Nanobody design against an alphaproteobacterial ribonuclease P protein

The binder covers a patch of the ribonuclease P protein component from Alphaproteobacteria where a strand and the loop after it lie beside a helix. The surface mixes hydrophobic side chains with several lysines. The binder is a 113-residue nanobody (VHH), and numbering runs sequentially along each chain, without an antibody scheme. All structures and binding effects here are computed with a model, not measured.

Target sequence: MKIIISLKKQHEFLRVKQQGKKLVTKSFIIQACPPLTEDVAVPRFGFIVTKKNGNAVCRNRIKRRFRALIQGYIKKDPHLPPLDYVIISRAGCIEEPFQDLAKMLEWAFKEYKTLFEKKLLKDDKDR

Starting nanobody: EVQLVESGGGVVQPGGSLRLSCVASRIFIPFIDMAWYRQTPGNQRDWLATIEGDGSTKYADSVKGRFTVSRDNAKNTVYLQMNSLRPEDTALYYCRDDDLDYWGQGTLVTVSS

Computed backbone of the complex, before any changes:
């Protein structure tokens, strides 16, 4: 089972939020862009879970649920593009059924596969 | 780009019908409450109908019984079926994501003799 690689530094989160292609679901927003170094061959993940989602216990539970969903997806489909991803939880995320979050994330990862294969992740729209 | 795109507007005679479509781009609309609004020049946008993520629907009194909102989650699309159209239904019709306040550009419906 592959260990999920995390974004660590604030500037990495900010870059993805600024430059990443945004996808929107009921329970989370996800943004992704290619990493700064072209030598990185693995997907990396950051999580933004705000105080609107509850106390520290709730926020840590949300992060744990997303990590489980990502591991489950990669186990089923190991061709996830090697991008920097940031997942931003929305209000009500803690209460969303796990299987519904899985559907939302599956859709999002399929969208990023399409964008990656077509080399559309750094295009100049709306600059 | 994150966007909603409406289509299906046109010119129709009173008593006629039109079906509007709203296709979402980069928004996964299953589970999201989606709504239709309309606007005439110089006026605020009027709410017409909402379809909730669970399929429940609500309508403004002015369109109840004549308009039907529906969704096709496989196509990431919301519809507005408009029957028994009247000249006062002439407007720009907008689709909206109630959660994130995204709006489409609108599709024009003209009801005239």
């Amino acid at each position: 089972m592959k260990i999920i690689i995390s974004l660590k530094k604030q500037h990495e989160f900010l870059r993805v939020k600024q430059q990443g292609k945004k996808l929107v679901t009921k329970s989370f927003i996800i943004q992704a862009c290619p990493p700064l170094t072209e030598d990185v061959a693995v997907p990396r993940f950051g999580f933004i879970v705000t105080k609107k989602n509850g106390n520290a216990v709730c926020r840590n539970r949300i992060k744990r649920r997303f990590r489980a969903l990502i591991q489950g997806y990669i186990k089923k489909d190991p061709h996830l593009p090697p991008l920097d991803y940031v997942i931003i939880s929305r209000a009500g995320c803690i209460e969303e059924p796990f299987q519904d979050l899985a559907k939302m994330l599956e859709w999002a990862f399929k969208e990023y596969k399409t964008l990656f294969e077509k080399k559309l992740l750094k295009d100049d729209k709306d600059r | 780009e994150v966007q909603l795109v409406e289509s299906g507007g046109g010119v129709v005679q009173p008593g006629g019908s039109l079906r509007l479509s709203c296709v979402a781009s980069r928004i996964f609309i299953p589970f999201i409450d989606m709504a239709w609004y309309r606007q005439t020049p110089g006026n605020q946008r009027d709410w017409l109908a909402t379809i909730e993520g669970d399929g429940s629907t609500k309508y403004a009194d002015s369109v109840k019984g004549r308009f039907t909102v529906s969704r096709d989650n496989a196509k990431n699309t919301v519809y507005l079926q408009m029957n028994s159209l009247r000249p006062e239904d002439t407007a720009l019709y907008y689709c909206r994501d109630d959660d994130l306040d995204y709006w489409g550009q609108g599709t024009l419906v003209t009801v005239s003799s």

On the target, the strand contributes K21 to V24, the loop T25 and K26, and the helix D100, K103, M104 and W107. The nanobody meets them mostly through CDR1. Its R26 and F28 form backbone hydrogen bonds with target V24, while its F28 and F31 rings rest against the helix. Each step alters the best design so far, called the baseline.

The first step, G53->S, presumably makes the nanobody a better binder than the starting design. Neither glycine nor serine at this CDR2 position keeps a steady contact with the target, so the contacts do not explain the gain. S53 is carried forward.

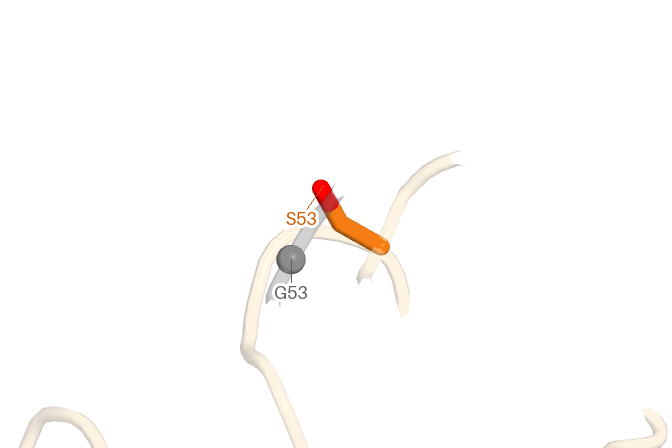
G53->S, with the old residue in gray and the new in orange; target residues, blue in close-ups, are too distant to appear. Throughout, dashed lines are the polar contacts of just the one model drawn; some don't hold up in repeat predictions, and the text doesn't count them.

Predicted binding by the F28->V/Y102->H variant falls far behind the baseline's. The model can no longer place the nanobody with confidence. Binder F28 had rested on target M104 and W107, whereas Y102 in CDR3 only grazed target V24. Loss of the ring at 28 is the likelier cause, though the paired substitutions cannot be separated. Both are dropped.

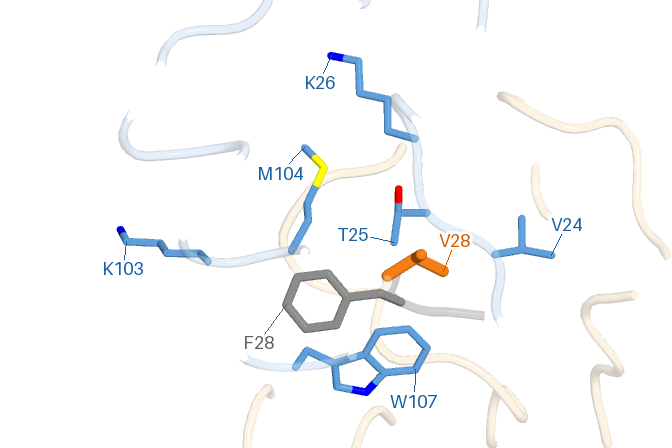
F28->V overlaid on the earlier design's pose, near target V24, M104 and W107.

In terms of predicted binding, F28->M is a large step backward. Again no reliable binding position emerges. Methionine is hydrophobic and fairly large, which suggests that target M104 and W107 need a flat aromatic ring more than greasy bulk. The baseline keeps F28.

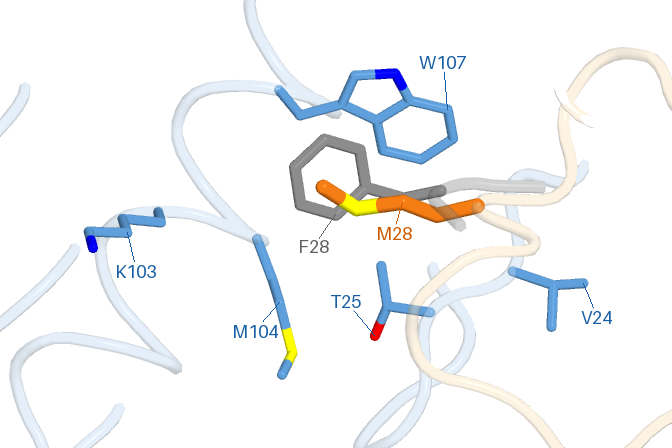
F28->M beside target V24, M104 and W107.

With F28->Y present, the nanobody's hold on the target is expected to tighten. Tyrosine preserves the backbone hydrogen bond to target V24 and the packing against M104 and W107, consistent with a need for a ring. No new hydrogen bond appears, so the advantage of the hydroxyl is unexplained. Y28 joins the baseline.

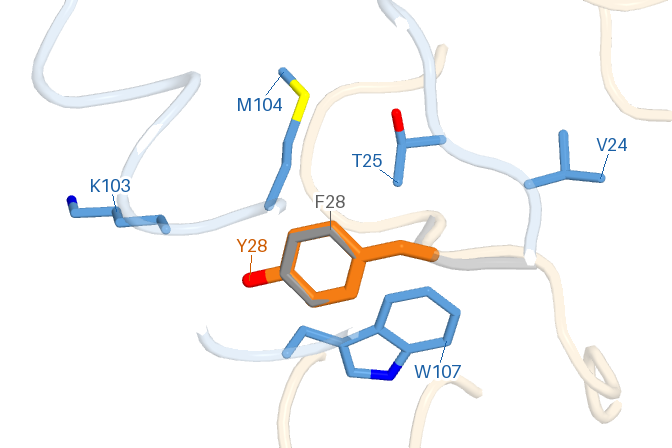
F28->Y beside target V24, M104 and W107.

F31->G/Y102->S is predicted to make the binder inferior to the baseline. Binder F31 had spanned target K26, D100, K103 and M104, while glycine only brushes K26. Serine at 102 gives up a faint contact with target V24. Binder Y28 picks up target T25 and binder L100 picks up V24, but these apparently do not make up for the lost packing. Neither substitution is kept.

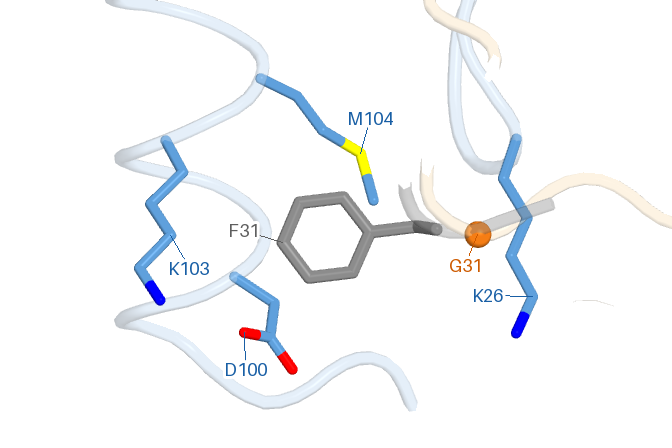
F31->G among target K26, D100, K103 and M104.

Modelled binding by the D99->T variant surpasses that of the baseline. The CDR3 aspartate had no lasting contact, and threonine lightly touches target K26, while binder I27 loses its packing on target V24. So faint a new contact hardly accounts for the gain. T99 is retained.

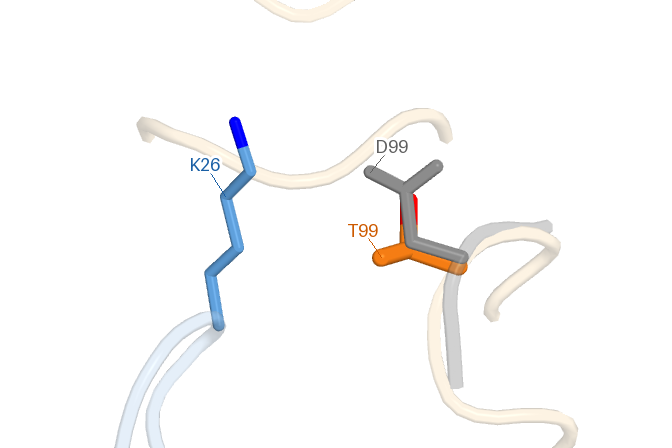
D99->T near target K26.

For computed binding, Y28->E is a major setback, leaving no trustworthy arrangement of the complex. Glutamate puts a charge where the ring met target M104 and W107, and burying a carboxylate against nonpolar groups is costly. Like valine and methionine, it also lacks the aromatic face this site seems to require. Y28 stays.

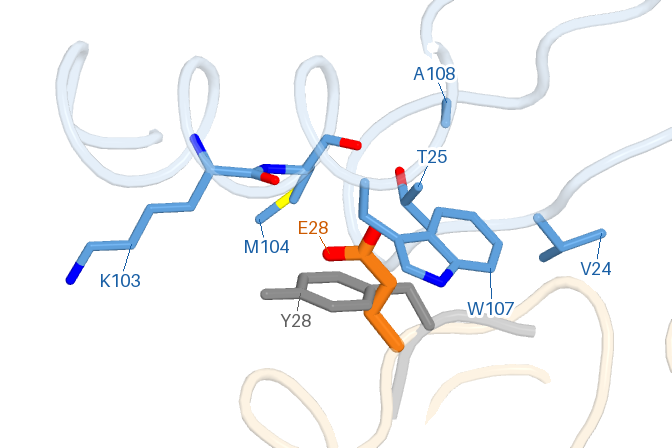
Y28->E overlaid on the earlier design's pose, near target V24, M104, W107 and A108.

Given F31->L, the binder's grip is predicted to loosen. Leucine still packs against target D100 and M104 but loses K26 and K103. A phenyl ring is probably broad enough to reach the hydrocarbon stems of both lysines, where the smaller leucine is not. The baseline is unchanged.

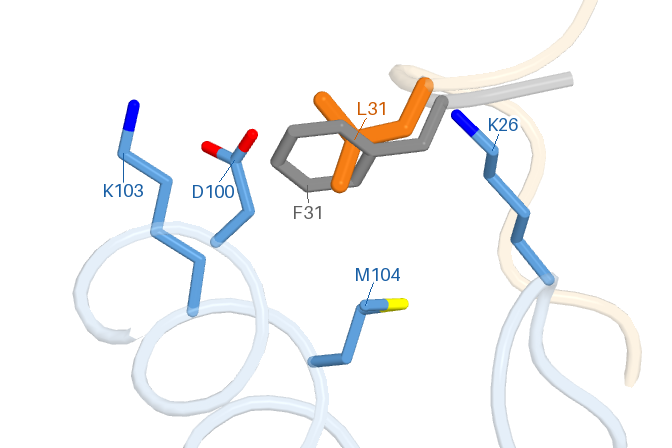
F31->L among target K26, D100, K103 and M104.

F31->Y leaves predicted binding on par with the baseline. Tyrosine keeps the packing on target K26, D100, K103 and M104 and adds a hydrogen bond to D100. That bond may only repay the cost of stripping water from the two polar groups. F31 remains in place.

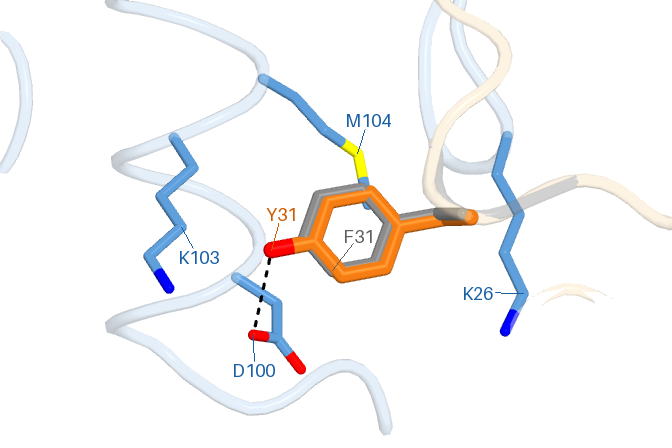
F31->Y among target K26, D100, K103 and M104.

Computed binding by the Y102->L variant resembles that of the baseline. The tyrosine had skimmed target K22 and V24. Leucine makes no stable contact, and binder L100 now packs against V24, perhaps offsetting a small loss. The substitution is not adopted.

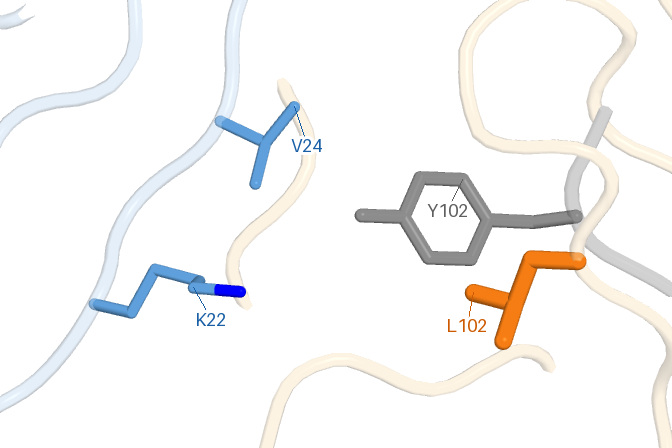
Y102->L near target K22 and V24.

In terms of modelled binding, Y102->I is neither a gain nor a loss. The light contacts with target K22 and V24 again disappear, and binder L100 again settles against V24. Position 102 therefore looks peripheral, and the baseline keeps its tyrosine.

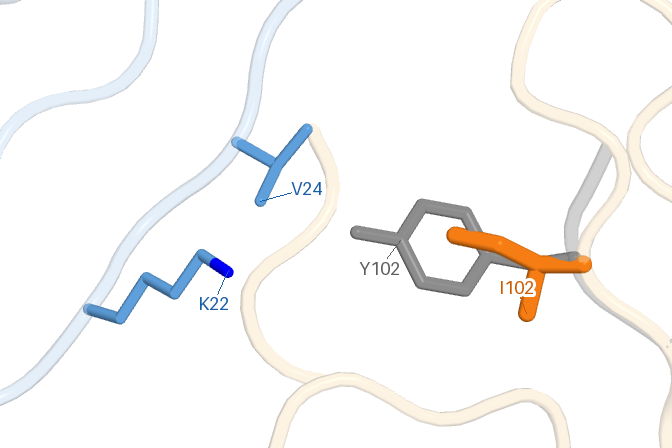
Y102->I near target K22 and V24.

With E52->T/D54->G, the hold on the target is expected to strengthen. Neither CDR2 position steadily touches the target before or after, though binder I27 regains its packing on target V24. Removing two nearby negative charges might alter how the loops settle, but direct contacts offer no explanation, and neither substitution can be credited alone. Both enter the baseline.

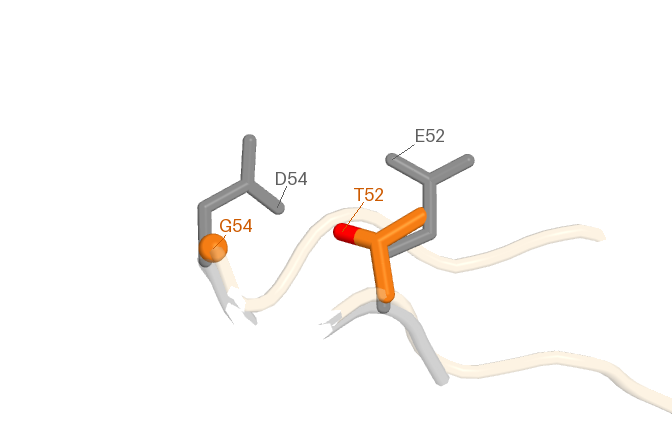
E52->T/D54->G, with no target residue near enough to be drawn.

I27->L makes the binder superior to the baseline in predicted binding. Both isomers pack against target V24, and the variant actually sheds two contacts, binder V2 with target K22 and binder Y102 with target V24. Leucine branches farther from the backbone and may fit the valine more comfortably, although the contacts do not establish this. L27 is carried forward.

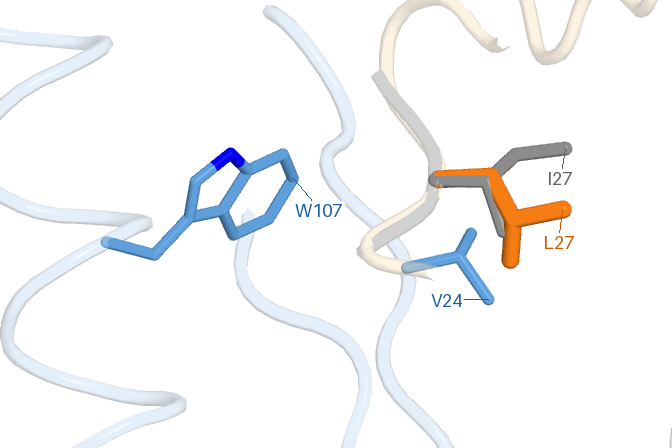
I27->L near target V24 and W107.

Predicted binding by the I32->L/D101->G variant exceeds the baseline's. Binder I32 by now only grazes target K26, whereas leucine packs against it, plausibly along the lysine's nonpolar stem. Position 101 in CDR3 has no steady contact in either form. The visible change is at 32, but an indirect contribution from the glycine cannot be excluded. Both are kept.

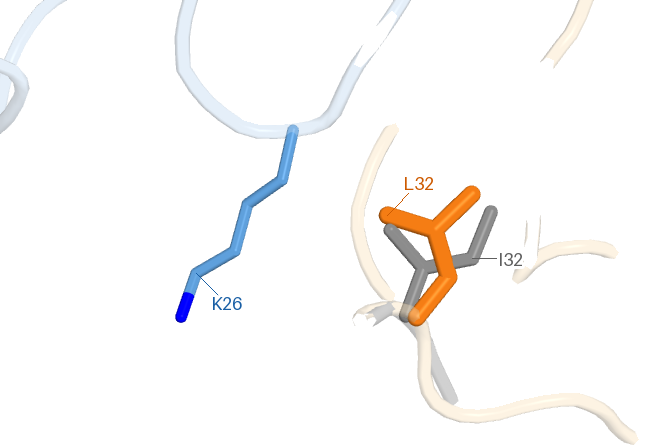
I32->L beside target K26.

In terms of expected binding, F31->V is a step backward. Valine holds on to target K26 and M104 but loses D100 and K103, and a new contact from binder Y28 to K103 does not appear to compensate. As with glycine and leucine, a smaller residue seems unable to span what either aromatic ring covers. F31 stays.

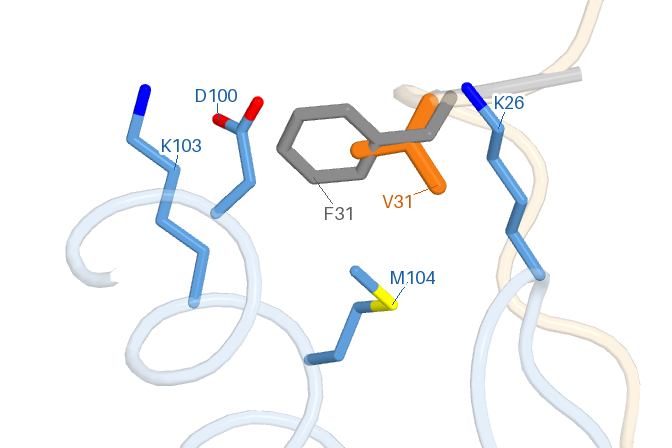
F31->V among target K26, D100, K103 and M104.

With L32->F in place, the binder's hold is predicted to loosen greatly. Phenylalanine still packs against target K26 and reaches T25 as well, so lost contacts are not the explanation. The ring may be too bulky for this spot against the target loop. L32 is retained.

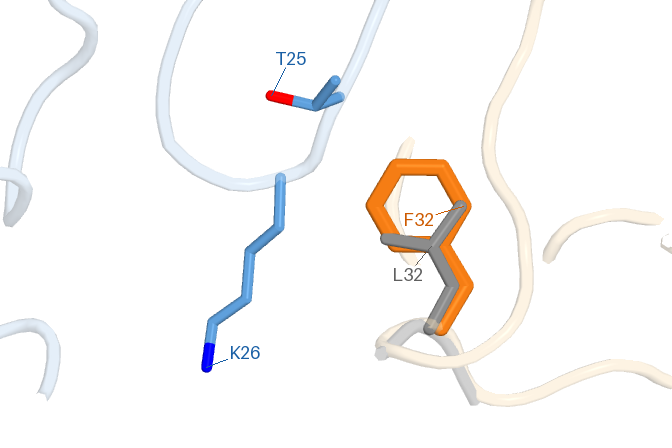
L32->F beside target T25 and K26.

The best design overall carries I27->L/F28->Y/I32->L/E52->T/G53->S/D54->G/D99->T/D101->G. It is predicted to bind far better than the starting nanobody, and its interface is modelled with confidence.

Final nanobody: EVQLVESGGGVVQPGGSLRLSCVASRLYIPFLDMAWYRQTPGNQRDWLATITSGGSTKYADSVKGRFTVSRDNAKNTVYLQMNSLRPEDTALYYCRDDTLGYWGQGTLVTVSS

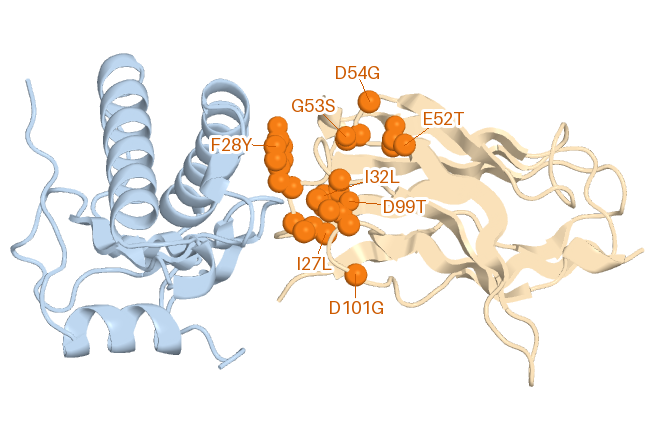
The final complex, with the target in pale blue, the binder in pale orange and side chains that differ from the start as orange spheres.

The predictions favor a binder whose CDR1 carries the interface, with R26 and Y28 hydrogen-bonded through their backbones to target V24 and two aromatic rings laid against the helix. Binder position 28 needs a ring on target M104 and W107, with tyrosine preferred to phenylalanine. Position 31 takes either ring to span target K26, D100, K103 and M104. Leucine is favored at binder 27, against target V24, and at 32, against target K26, though the latter is tested only together with G101. At the edges, binder V2 rests on target V24 and binder L100 on target R90, while position 102 tolerates leucine or isoleucine. The favored design also has small, uncharged residues at binder 52 to 54, 99 and 101, for reasons the contacts leave open. The changes to avoid are a nonaromatic residue at 28, a smaller side chain at 31 and a bulky ring at 32.